Interviewer: The target is an LprI family lysozyme inhibitor from Colwelliaceae: MIKRLIAIATPILFSSTLVFADTKDPIFAKCLSKETNTSKYSQCLDTVKIKIDRELETWVNNQLFILEEIARTTGRKSAYDMFKRSQKNFVTFRDNNCKWQFLAELPSNVSAPTYKECYILTSRDRIKELSRIAK
The starting design is a 77-residue minibinder: MTKEELKIIEELIEVLKEKRKEAAKEAREVIEKIEAEDDDDDPDELEELYDELIEKLAAVQAITFALRKILEEGKKQ

The two are predicted to dock like this:
């Protein structure tokens, strides 16, 4: 009797990362649960945008203060000046990047919430970055 | 203003600078918690973290504003 040891290699089917492209970021969850139509959802996003704008401004001002103190103690303003330029460039990038997504959705009524979602997510990423680099 | 009064103001500025650093650290820690929860889909816990962040950032904003005002007025002396 000859027993052949045949290792049956079970193929691991990595057919899927189950990525749901329409799953919304948790930051929008409150607006999604409250609002039944696109226009009211878009208005709810304005409240999120206002809070995000305040948070971003707080971290920008915090970083400006840090760099102002460095300039005062070292006599060199170059980091402060370059951070101001970096933040201006970020604002321009955010505006253009979210505007082309808005334009791509026209004439659909989802164009406005598309812009606002992009704006909010992009600003949140900047907040996370600034919060990590702040000393 | 006397020398003693100027020393008190300078000490207050240094205390406020330290309080700003502490407040910013606390706000950063909340942001890190929010990042860890983004994959969890627990909207009630995430909402509580965002409410906490609002409070911590209000402290950073207030202290930063006060420092900038005090330092601006100090230039007039």
Where do they meet?

Designer: Two binder helices lie across a mostly helical surface. The target's Thr58, Trp59, Asn62 and Phe65 form the middle, with charged residues such as Lys30, Glu69 and Lys128 around them. Every structure and outcome here is computed, not measured.

Interviewer: Which direction does binding move with Ile31Leu/Asp38Trp in the binder?

Designer: The prediction stays about flat, so the start remains the template. Leu31 keeps the contact with the target's Trp59 and adds Ile127. In the binder's loop, Trp38 gives up a salt bridge to the target's Lys128 but escapes the like charge of Asp25, packing against residues 25 to 27 and Arg124. Gains and losses may cancel.

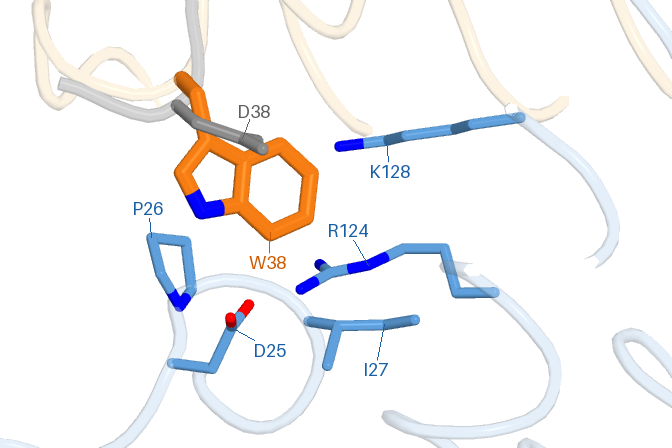
Asp38Trp, with the old side chain gray, the new one orange, and target Asp25, Pro26, Ile27, Arg124 and Lys128 blue. The close-ups each come from a single predicted structure, whose polar contacts are dashed; the text goes by what most predictions agree on, which may be fewer bonds.

Interviewer: Would Arg28Ile/Leu57Phe make the binder better?

Designer: Probably not; it looks far worse, with no reliable placement on the target. In the template, first-helix Arg28 rests against the target's Ser131, and second-helix Leu57 against Glu55, Thr58 and Trp59. Isoleucine loses reach and charge while phenylalanine adds bulk; their effects can't be separated here.

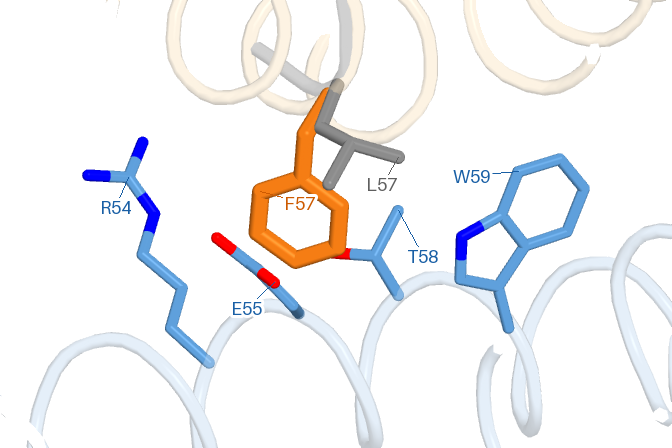
Leu57Phe, laid onto the template's pose, with target Arg54, Glu55, Thr58 and Trp59.

Interviewer: Briefly: Leu57Tyr/Val60Ser and binding?

Designer: The pair greatly impairs predicted binding, leaving no dependable pose. Val60 sits against the target's Thr58 and Asn62, beside Leu57. Both substitutions bring hydroxyls into this central patch, where burying them without partners could be costly.

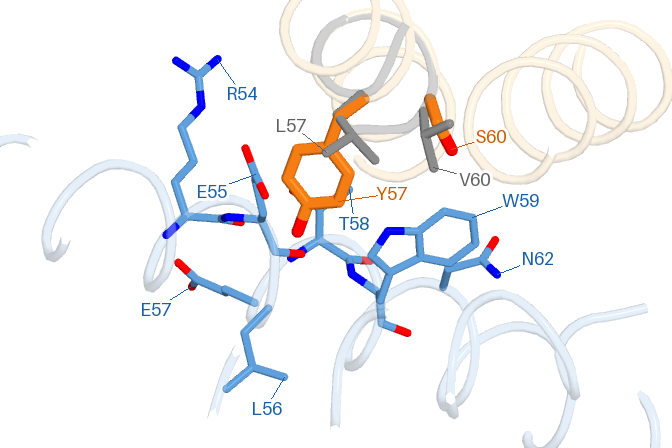
Leu57Tyr/Val60Ser, laid onto the template's pose, with target residues 54 to 59 and Asn62.

Interviewer: Is Asp38Met/Glu47Met harmful or helpful?

Designer: Very harmful, apparently; the modelled docking becomes uncertain. Methionine can't form Asp38's salt bridge to the target's Lys128 or Glu47's to Lys30. Losing the first was tolerated with tryptophan, so I suspect Glu47 or the double loss.

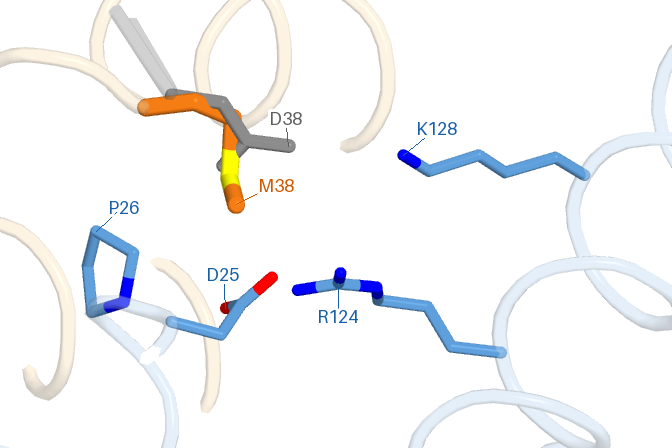
Asp38Met with target Asp25, Pro26, Arg124 and Lys128.

Interviewer: What consequence does Lys19Ile/Arg28Lys/Gln61Val have for binding?

Designer: Predicted binding becomes much weaker, and no clear pose emerges. The binder's Lys19 has no consistent contact, and its Gln61 only grazes the target's Arg54 and Thr58. Lys28 keeps the charge near the target's Ser131 but lacks arginine's broad hydrogen-bonding tip. The two new beta-branched residues might also strain the helices.

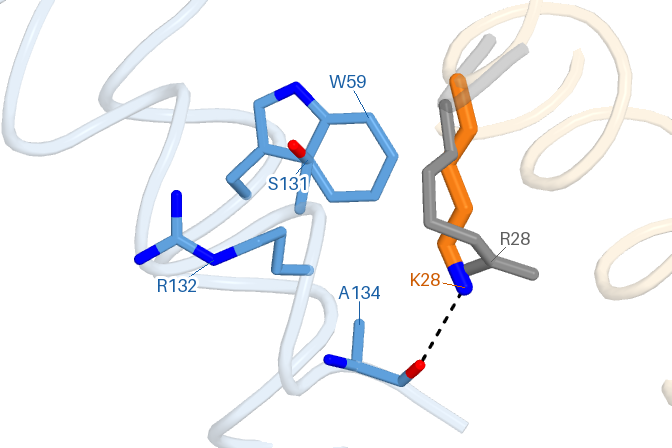
Arg28Lys with target Trp59, Ser131, Arg132 and Ala134.

Interviewer: Which way does binding go with Ala23Leu/Leu71Glu?

Designer: Steeply downward in the prediction, without a trustworthy complex. Ala23 makes no regular contact, but Leu71 helps cover the target's Phe65. Glutamate would put a charge beside that ring and near the target's acidic Glu68 and Glu69, plausibly a poor match.

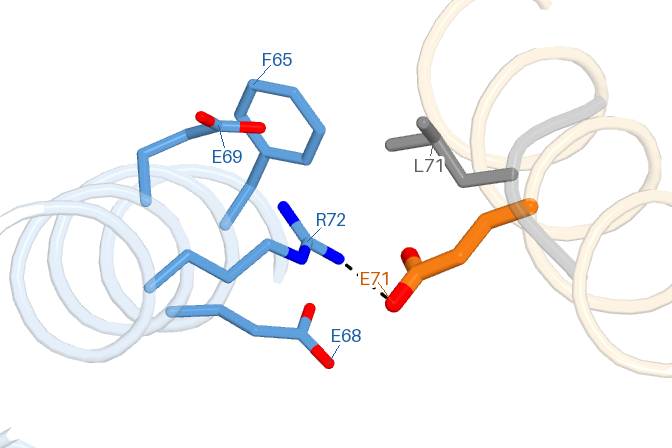
Leu71Glu with target Phe65, Glu68, Glu69 and Arg72.

Interviewer: Would Arg20Glu/Asp38Lys/Arg68Lys improve the binder?

Designer: Probably not; it looks much worse and has no settled placement. Arg20 hydrogen-bonds to the target's Asn62 and lies against Phe65 and Ile66, while Arg68 pairs with the target's Glu68. Reversing the charge at 20 could undo a central contact, and Lys38 would face the target's positive Lys128.

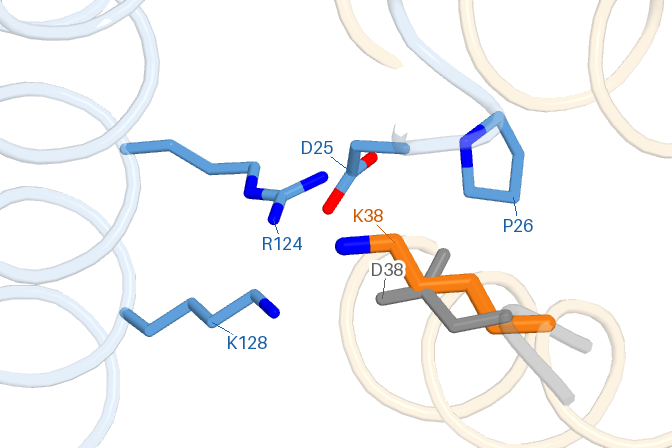
Asp38Lys, laid onto the template's pose, with target Asp25, Pro26, Arg124 and Lys128.

Interviewer: In brief: Glu35Asp/Arg68Phe and binding?

Designer: Predicted binding improves, and this mutant becomes the template. The shorter Asp35 forms its salt bridge with the target's Lys128 instead of Arg132. Phe68 lies against the target's Leu64 and Phe65, a natural setting for a nonpolar ring. It gives up the bridge to the target's Glu68, but the binder's Lys75 takes that over. Either substitution could supply the gain.

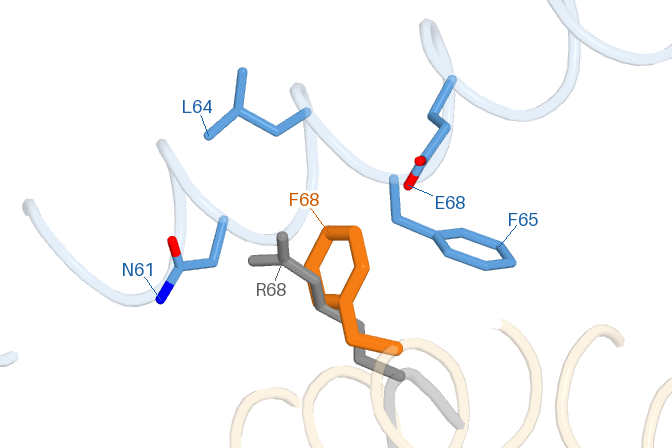
Arg68Phe with target Asn61, Leu64, Phe65 and Glu68.

Interviewer: Does Ala24Leu/Arg28Glu harm or help?

Designer: It appears to harm badly, with no credible modelled pose. Ala24 sits against the target's Trp59, where leucine may not fit. In this template Arg28 hydrogen-bonds to the target's backbone at Ser131 and Ala134, and glutamate can't donate such bonds.

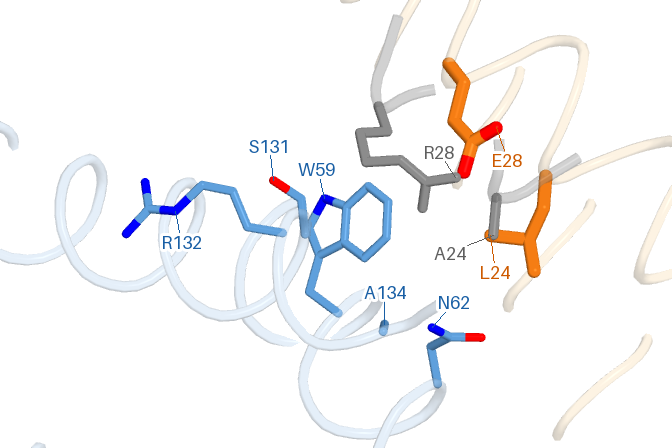
Ala24Leu/Arg28Glu with target Trp59, Asn62, Ser131, Arg132 and Ala134.

Interviewer: What does Thr64Asn/Phe68Tyr do to binding?

Designer: Binding is predicted to become far weaker, with the docking unresolved. Thr64 touches the target's Asn61, and Phe68 its Leu64 and Phe65. Both replacements are more polar and may suit that patch less, though the contacts don't really explain so large a drop.

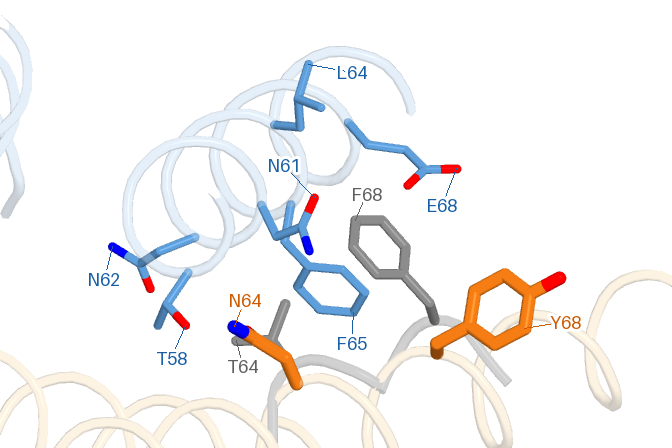
Thr64Asn/Phe68Tyr with target Thr58, Asn61, Asn62, Leu64, Phe65 and Glu68.

Interviewer: In which direction does Ala27Met/Ile54Val move binding?

Designer: Sharply downward, by prediction; the binder finds no definite position. Ile54 only brushes the target's Lys51, whereas Ala27 lies against Trp59. A long methionine could crowd that ring and hold the helix away.

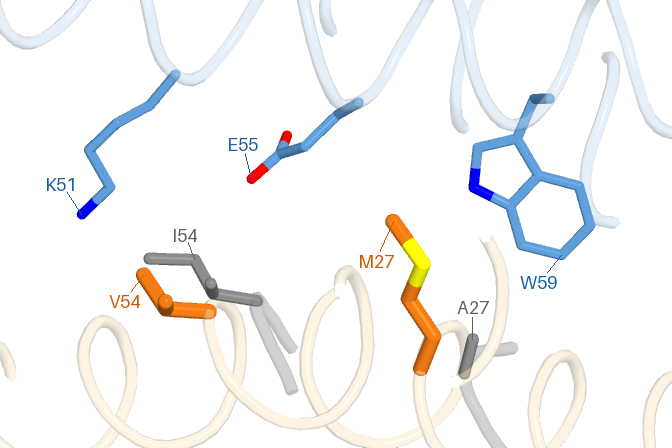
Ala27Met/Ile54Val with target Lys51, Glu55 and Trp59.

Interviewer: Would Arg28Asn/Glu47Met give a better binder?

Designer: Probably not; it looks far worse, and its pose is unreliable. Asparagine is likely too short to reach the target backbone as Arg28 does, and methionine removes the salt bridge to the target's Lys30.

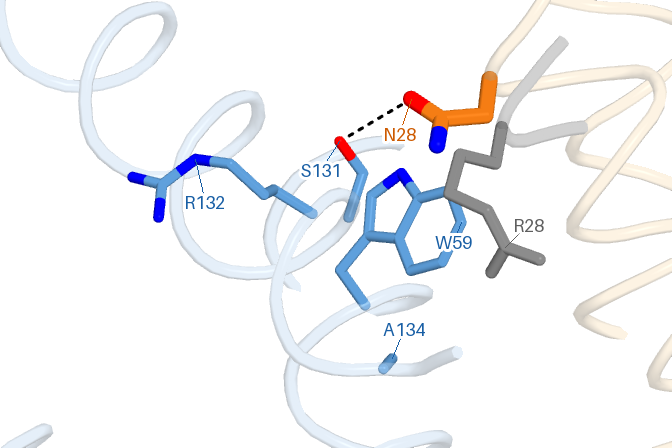
Arg28Asn with target Trp59, Ser131, Arg132 and Ala134.

Interviewer: In short: Arg20Lys/Leu57Tyr and binding?

Designer: Expected binding is severely impaired, with no convincing complex. Lysine keeps Arg20's charge but may not reproduce its hold on the target's Asn62, Phe65 and Ile66. Tyrosine again brings a hydroxyl-bearing ring to the target's Thr58 and Trp59. Either could be responsible.

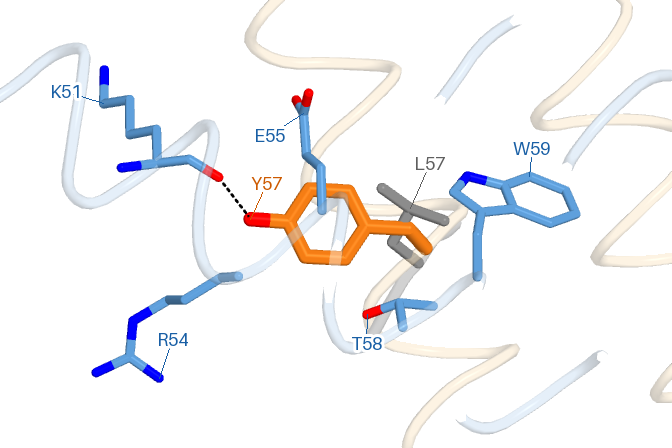
Leu57Tyr with target Lys51, Arg54, Glu55, Thr58 and Trp59.

Interviewer: Is Ile31Ala/Leu67Glu harmful or helpful?

Designer: Very harmful, apparently; the prediction doesn't settle on a pose. Ile31 covers the target's Trp59, and Leu67 its Phe65. Alanine would leave a gap at one ring while glutamate puts a charge against the other.

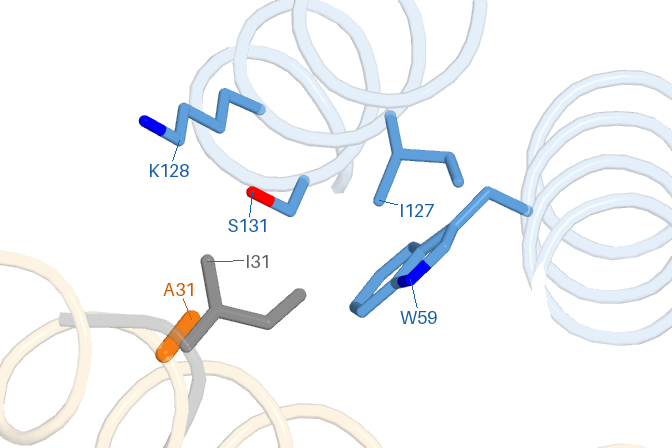
Ile31Ala, laid onto the template's pose, with target Trp59, Ile127, Lys128 and Ser131.

Interviewer: What consequence does Tyr50Ala/Glu72Asp have for binding?

Designer: Predicted binding becomes stronger, making this the template. Ala50 gives up tyrosine's contact with the target's Ile27, and binder position 72 has no lasting contact before or after. The binder's Gln61 now packs against the target's Thr58. Removing a bulky ring may let the helix seat better, but the contacts leave the cause unclear.

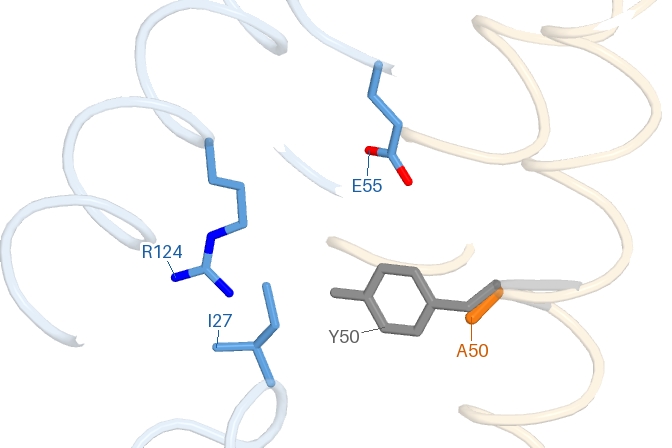
Tyr50Ala with target Ile27, Glu55 and Arg124.

Interviewer: Where does binding go with Ile31Val/Phe65Tyr?

Designer: Downward, in the prediction, so the template stays. Val31 touches the target's Lys128 instead of Trp59, and the binder's Ala24 loses Trp59 too. The binder's own Phe65 rests on the target's Asn61, a contact tyrosine drops. Since leucine at 31 kept Trp59, valine may simply be too short.

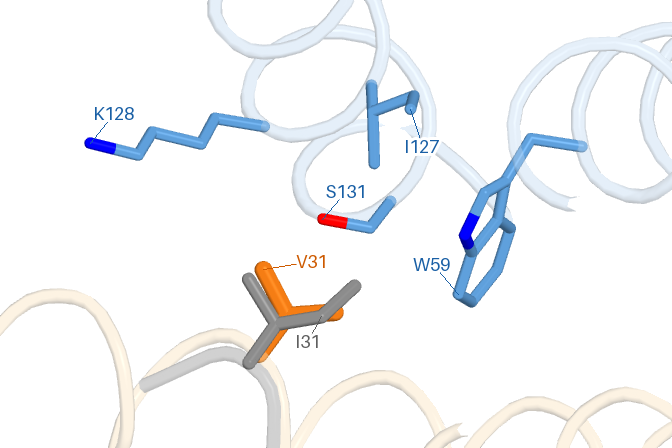
Ile31Val with target Trp59, Ile127, Lys128 and Ser131.

Interviewer: Would Leu46Ile/Leu57Phe/Leu67Val make the binder better?

Designer: Probably, yes; it is predicted to be far better and becomes the template. The pose shifts. Phe57 keeps the target's Thr58 and Trp59 and trades Glu55 for Asn62, while Ile46 and Val67 leave the target's Pro26 and Phe65, respectively. The binder's Glu47 and Asp51 gain salt bridges to the target's Lys51, and Ile54 moves from Lys51 to Glu55. The binder's Lys17 loses the target's Phe65, and Arg20 loses Ile66.

The ring's broad face plausibly suits Trp59, but no substitution is isolated. Leu57Phe fared badly alongside Arg28Ile in the starting design, so context evidently matters.

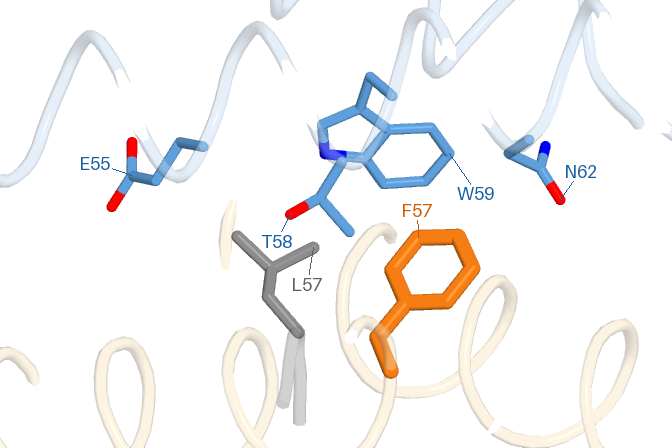
Leu57Phe with target Glu55, Thr58, Trp59 and Asn62.

Interviewer: Which design is best overall?

Designer: That one, carrying Glu35Asp/Leu46Ile/Tyr50Ala/Leu57Phe/Leu67Val/Arg68Phe/Glu72Asp. Its predicted binding is far better than the start's, with a confidently modelled interface: MTKEELKIIEELIEVLKEKRKEAAKEAREVIEKIDAEDDDDDPDEIEELADELIEKFAAVQAITFAVFKILDEGKKQ

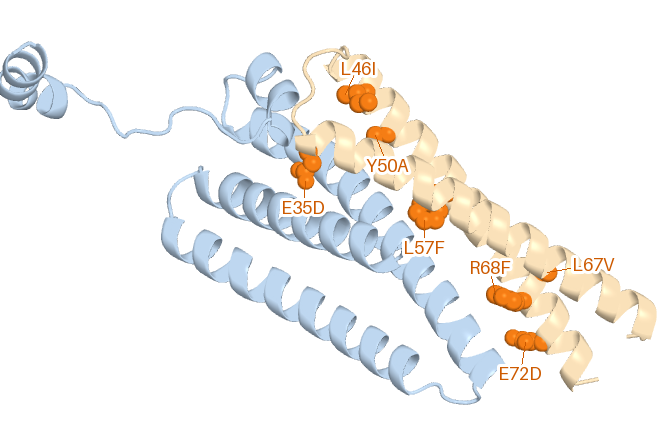
The final complex, target pale blue and binder pale orange, with side chains that differ from the start as orange spheres.

Interviewer: What does this target want from a binder?

Designer: The predictions favor nonpolar cover for its two exposed rings. Around the target's Trp59, that means small alanines at binder positions 24 and 27, isoleucine or leucine at 31 and, in the final setting, phenylalanine at 57. Against the target's Phe65, it means Phe68 and Thr64, with Gln61 alongside, hydrogen-bonding to the backbone of the target's Thr58.

They also favor arginines at binder positions 20 and 28, hydrogen-bonding to the target's Asn62 and the Ser131 backbone. At the rim they favor complementary charges: the binder's Asp35, Glu47 and Asp51 toward the target's lysines, Glu55 toward its Arg54, and Lys17 toward its Glu69.

They disfavor replacing either arginine or Glu47, enlarging those alanines, shrinking 31, tyrosine at 57 or 68, and glutamate at 67 or 71. Every mutant combines substitutions, so each of these preferences is an inference.